Scientist: The surface this antibody Fv covers is a largely nonpolar patch, formed by a loop near the N-terminus and the neighbouring strands of a helix-turn-helix domain-containing protein from Pseudomonadota.

The target sequence is MKDDKTPAPLAYSPLDAARRLGVGRSTIYELIKSGDLEVSKLGQRTLIHADSCDRVLEKFRVKSSSRA

The starting design is VH: EVQLVESGGGLVQPGGSLRLSCAASGFTFSKYWMSWVRQAPGKGLEWVANISPKSGSTYYLDSLKGRFTISRDNAKNSLYLQMNSLRAEDTAVYYCARFDPYYFKGLDPWGQGTLVTVSS VL: DIQMTQSPSSLSASVGDRVTITCRASQGIIILLAWYQQKPGKAPKLLLYAANKLQSGVPSRFSGSGSGTDFTLTISSLQPEDFATYYCQQIYSGSGTFGQGTKVEIK

Colleague: Every structure and binding effect here comes from computation, not observation. Binder residues are marked HC or LC for heavy or light chain, and unmarked residues are the target's. Numbering runs sequentially along each chain, without an antibody numbering scheme.

Scientist: What happens with HC F104Y and LC Y92W?

Colleague: Predicted affinity falls. HC Phe104, in CDR-H3, originally packs against Leu10, Ala11, Ser40 and His49. LC Tyr92, in CDR-L3, rests on Pro9 and forms a backbone hydrogen bond with Leu10. The variant cannot be placed reliably, and either larger side chain might cause crowding.

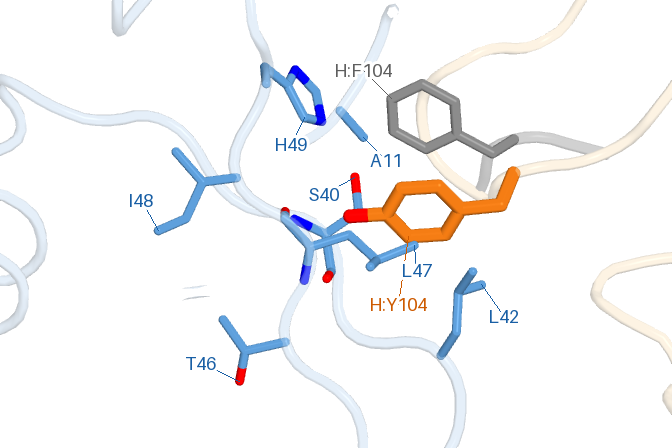
HC F104Y on the earlier pose near Ala11, Ser40 and His49, with the old side chain gray, the new one orange and target residues blue. These views use one predicted model apiece and draw its polar contacts as dashes; the description keeps to bonds found in a majority of the models.

Scientist: And HC Y59W with LC L32W?

Colleague: The pair is predicted to weaken binding. HC Tyr59, in CDR-H2, only grazes Ala8, while LC Leu32, in CDR-L1, packs against Leu47. Tryptophan may be too bulky at either site, but no dependable pose emerges.

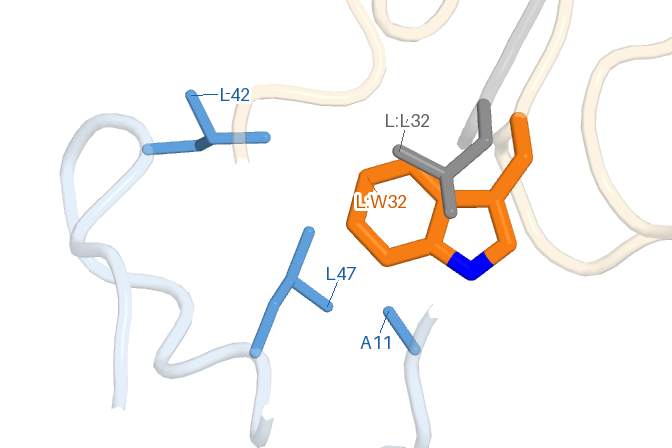
LC L32W overlaid on the earlier pose, with Ala11, Leu42 and Leu47.

Scientist: How about LC L32K and LC S93D?

Colleague: This variant scores below the start. Charges replace the leucine against Leu47 and the CDR-L3 serine against Pro7. Both partners are nonpolar and would offer little compensation for stripping water from a charge, though the new arrangement is uncertain.

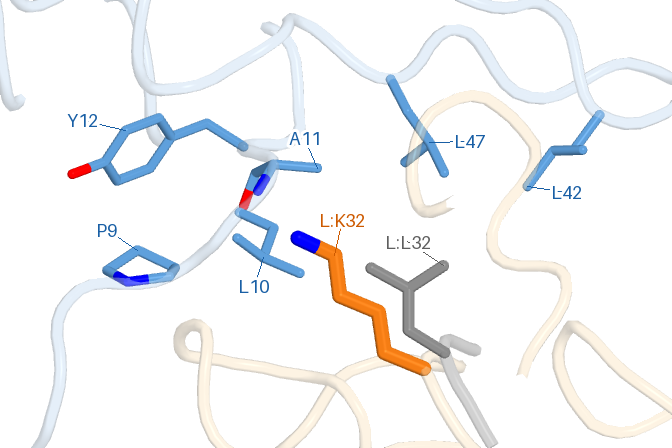
LC L32K overlaid on the earlier pose, with Ala11, Tyr12 and Leu47.

Scientist: What does LC I31D do?

Colleague: Predicted affinity decreases. This CDR-L1 isoleucine lies against Leu42 and Arg45. Aspartate could in principle pair with the arginine, but the variant has no convincing pose, suggesting that nonpolar packing matters more.

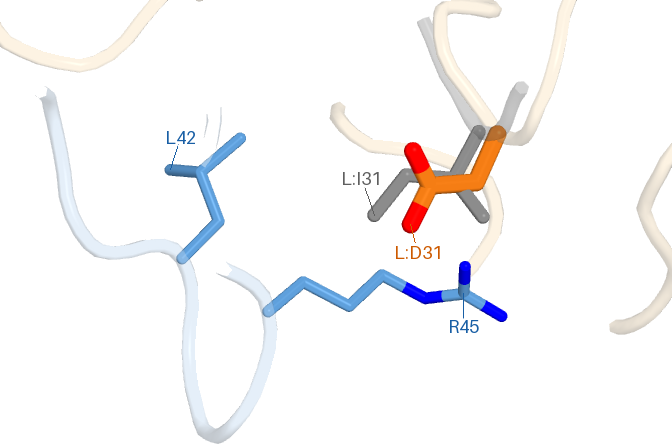
LC I31D overlaid on the earlier pose, with Leu42 and Arg45.

Scientist: And LC Y92Q?

Colleague: It is predicted to be damaging, and the docking becomes uncertain. Glutamine could still make the backbone bond to Leu10, so the likelier loss is the aromatic ring against Pro9.

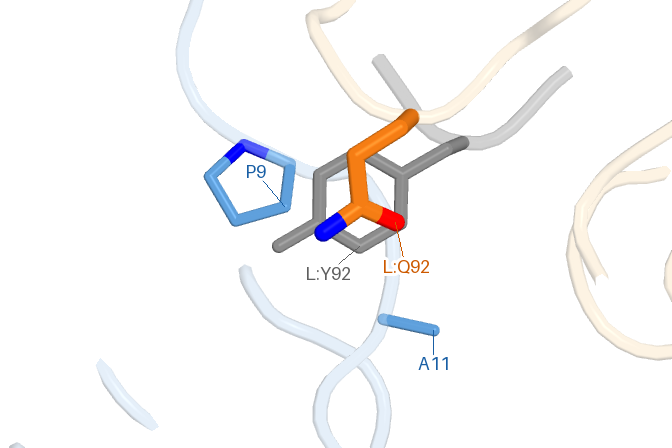
LC Y92Q overlaid on the earlier pose, with Pro9 and Ala11.

Scientist: What about HC P101V?

Colleague: Predicted affinity rises, making this the best design so far. The CDR-H3 proline only brushes Ser40 and His49, whereas valine packs against Leu10, and HC Phe104 gains Leu42. A branched nonpolar side chain suits leucine, and removing proline may let the loop settle.

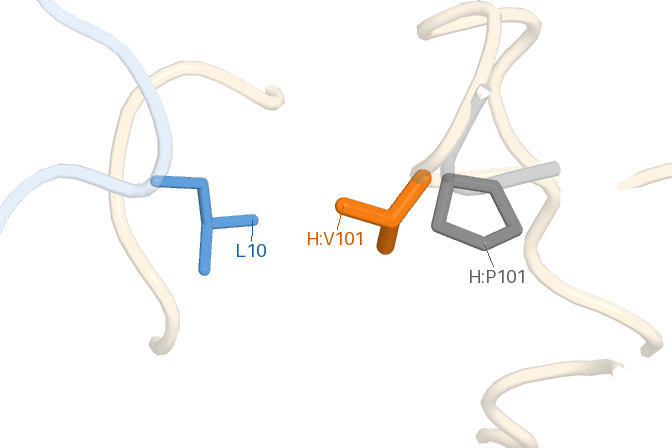
HC P101V beside Leu10.

Scientist: With that valine in place, what does LC L32A do?

Colleague: Predicted affinity falls sharply, and no reliable pose remains. Alanine probably cannot reach Leu47 as leucine does. This lone substitution suggests the leucine matters in its own right, consistent with the earlier paired changes.

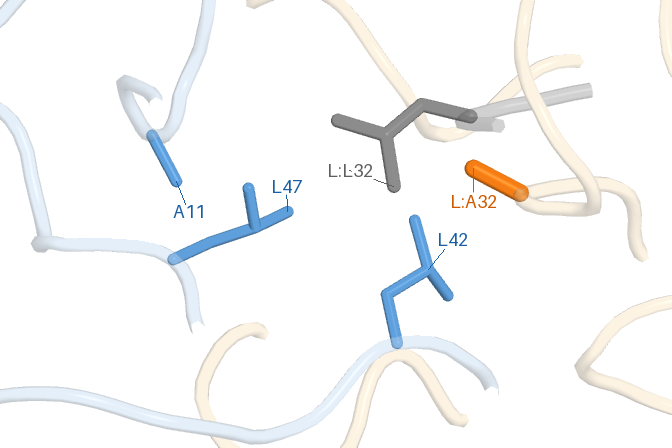
LC L32A with Ala11, Leu42 and Leu47.

Scientist: And HC F104I together with LC I30F?

Colleague: They score far below the best design so far. HC Phe104 spans Leu10, Ala11, Ser40, Leu42, Leu47 and His49, while LC Ile30, in CDR-L1, meets Leu47. Both replacements are hydrophobic, so shape may be the problem, but the pose is unresolved and neither can be singled out.

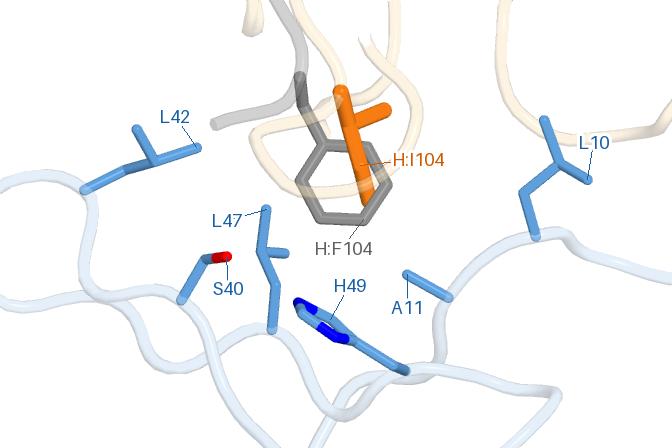
HC F104I among Leu10, Ala11, Ser40, Leu42, Leu47 and His49.

Scientist: How does LC K53L fare?

Colleague: It is predicted to strengthen binding and is carried forward. Both side chains pack against Leu42 from CDR-L2, but leucine does so without bringing a charge, which plausibly suits that partner. LC Ile30 also regains contact with Tyr12.

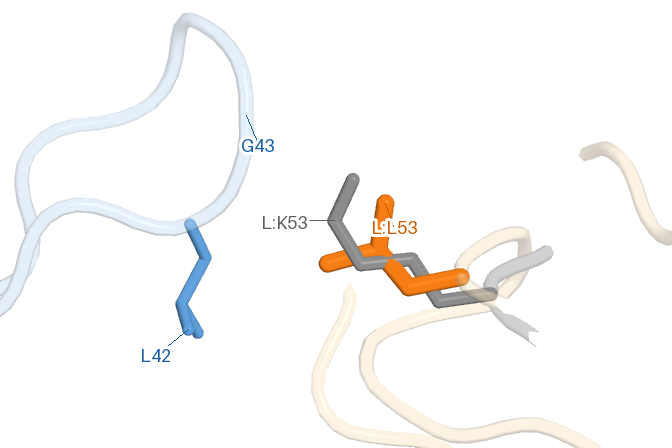
LC K53L beside Leu42 and Gly43.

Scientist: What comes of HC W33D and HC V101Q?

Colleague: Predicted affinity decreases. HC Trp33, in CDR-H1, packs against Leu10, while aspartate makes no lasting contact. Glutamine still reaches Leu10, but HC Phe99 loses it, and LC Gly94 loses a backbone hydrogen bond with Ala8. Together the polar replacements seem to disrupt Leu10's hydrophobic cover.

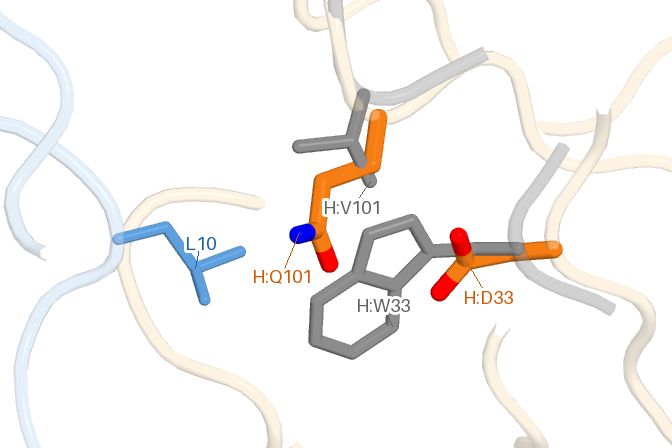
HC V101Q and HC W33D with Leu10.

Scientist: And HC Y103R?

Colleague: It is predicted to be tolerated, with no clear gain, so tyrosine stays. Either side chain only skims Leu42, which may explain this CDR-H3 position's indifference, although HC Tyr102 stops packing against His49.

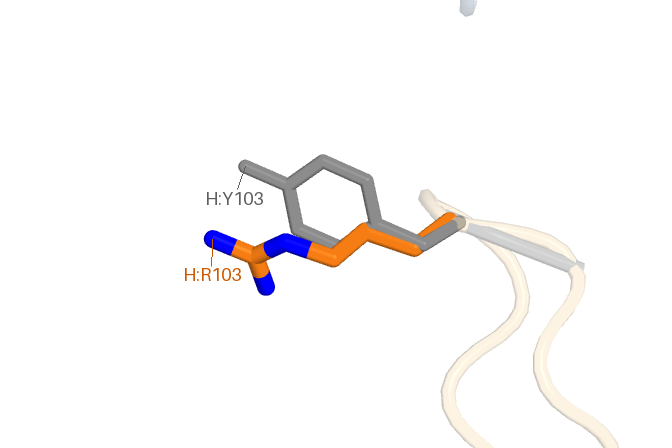
HC Y103R, with no target residue close enough to be drawn.

Scientist: What about HC Y102K with LC S93T?

Colleague: Predicted affinity increases, and both are kept. The CDR-H3 lysine retains backbone hydrogen bonds to Ser40 and His49 but gives up the tyrosine's packing against His49. Threonine, with its extra methyl, adds Ala8 to the Pro7 contact. However, HC Phe104 loses Leu47 and LC Gly94 its bond to Ala8, so the contacts don't fully explain the gain.

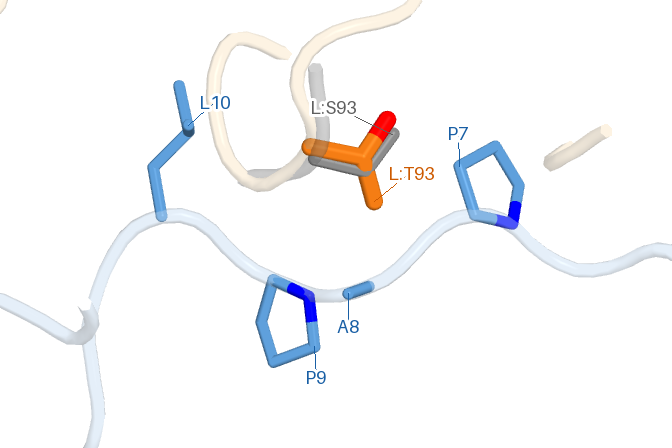
LC S93T with Pro7, Ala8, Pro9 and Leu10.

Scientist: How do LC Y92Q and LC T93N do on that background?

Colleague: They are predicted to weaken binding greatly. Glutamine keeps the Pro9 contact and Leu10 bond, and adds a hydrogen bond to the Ala11 backbone. Asparagine keeps Pro7 but loses Ala8, while HC Phe104 recovers Leu47. Since LC Y92Q also scores lower alone, an extra hydrogen bond seems a poor substitute for the ring, though asparagine may contribute.

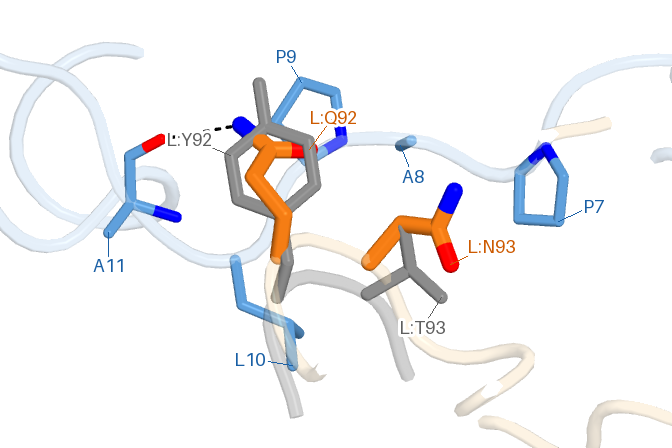
LC T93N and LC Y92Q along the stretch from Pro7 to Ala11.

Scientist: And LC G94P with LC G96S?

Colleague: This CDR-L3 pair is predicted to be advantageous and joins the best design so far. LC Gly94 hardly reaches Ala8 and Leu10, whereas proline packs against Pro7 and Leu10, although LC Thr93 loses Pro7 and Ala8. Neither residue at LC position 96 contacts the target steadily. Replacing glycines may stiffen the loop, so either substitution could help.

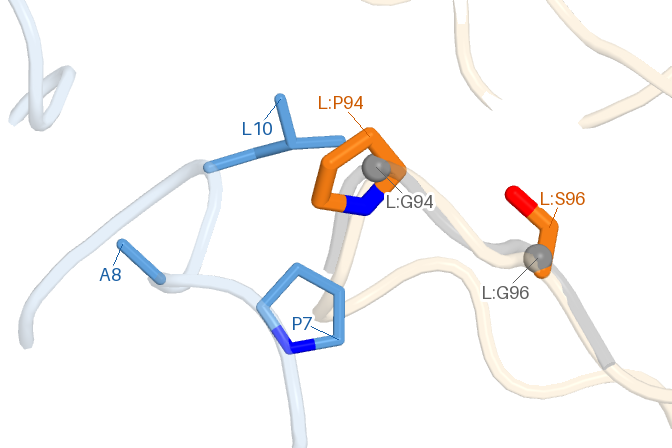
LC G94P and LC G96S with Pro7, Ala8 and Leu10.

Scientist: What does LC S95L do?

Colleague: Predicted affinity is essentially unchanged, so serine stays. Both residues touch Pro7 from CDR-L3, and the larger leucine finds no additional partner.

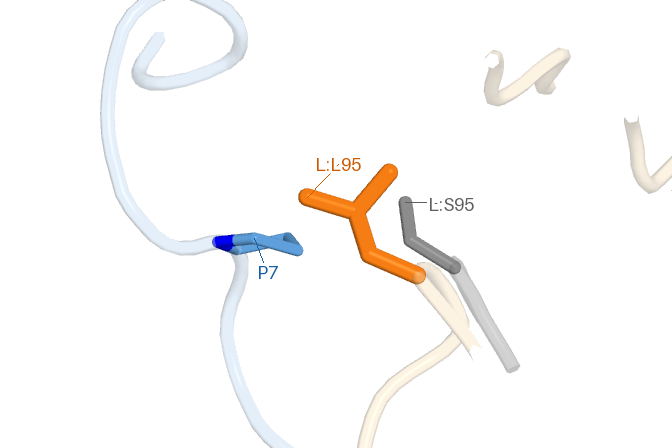
LC S95L beside Pro7.

Scientist: How about LC P94G and LC S95P?

Colleague: The variant scores below the best design so far. Glycine trades proline's packing against Pro7 and Leu10 for a backbone hydrogen bond with Ala8. The new proline merely grazes Ala8, losing serine's Pro7 contact, while LC Thr93 recovers Pro7 and Ala8. Proline's value apparently depends on its position, though the substitutions aren't separated.

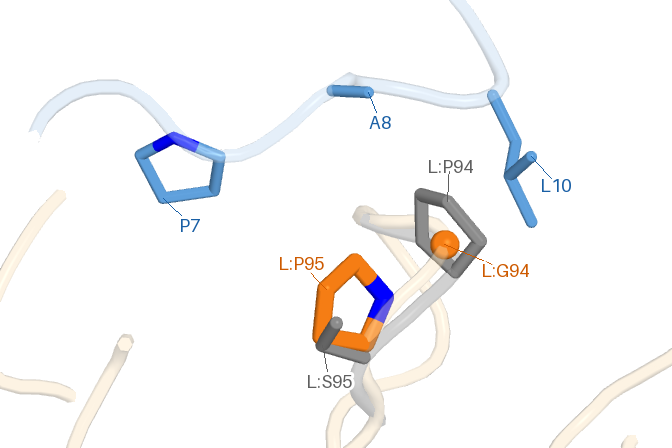
LC P94G and LC S95P with Pro7, Ala8 and Leu10.

Scientist: Which design comes out best overall?

Colleague: The one carrying HC P101V and Y102K, with LC K53L, S93T, G94P and G96S. It scores far above the start, with a confidently predicted interface.

Its sequence is VH: EVQLVESGGGLVQPGGSLRLSCAASGFTFSKYWMSWVRQAPGKGLEWVANISPKSGSTYYLDSLKGRFTISRDNAKNSLYLQMNSLRAEDTAVYYCARFDVKYFKGLDPWGQGTLVTVSS VL: DIQMTQSPSSLSASVGDRVTITCRASQGIIILLAWYQQKPGKAPKLLLYAANLLQSGVPSRFSGSGSGTDFTLTISSLQPEDFATYYCQQIYTPSSTFGQGTKVEIK

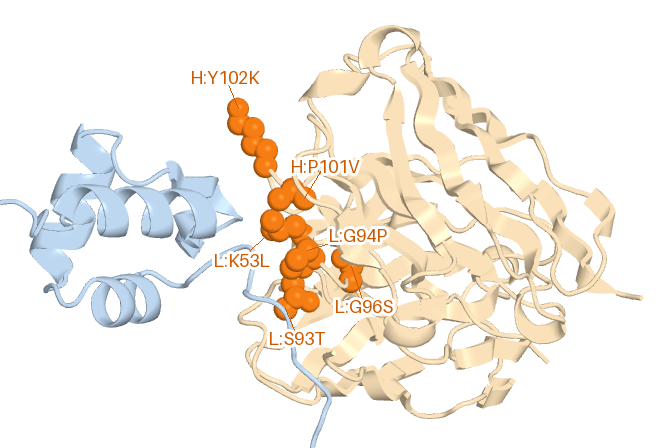
The final complex, with the target pale blue, the binder pale orange and side chains that differ from the start as orange spheres.

Scientist: So what does this target want from a binder?

Colleague: The predictions favor close-fitting nonpolar side chains over its leucines. Leu10 is covered by HC Trp33, Phe99, Val101 and Phe104, together with LC Pro94. Leu42 takes HC Phe104 and the aliphatic LC Ile31, Ala50 and Leu53, while Leu47 takes LC Ile30 and Leu32. They also favor an aromatic LC Tyr92 against Pro9, and backbone hydrogen bonds from that residue to Leu10 and from HC Lys102 to Ser40 and His49.

HC position 103 and LC position 95 appear more permissive. The predictions argue against charges facing the leucines, shrinking LC Leu32 and trading LC Tyr92's ring for a polar group. Replacing HC Phe104 or adding bulkier aromatics also looks risky, though that evidence comes only from paired substitutions.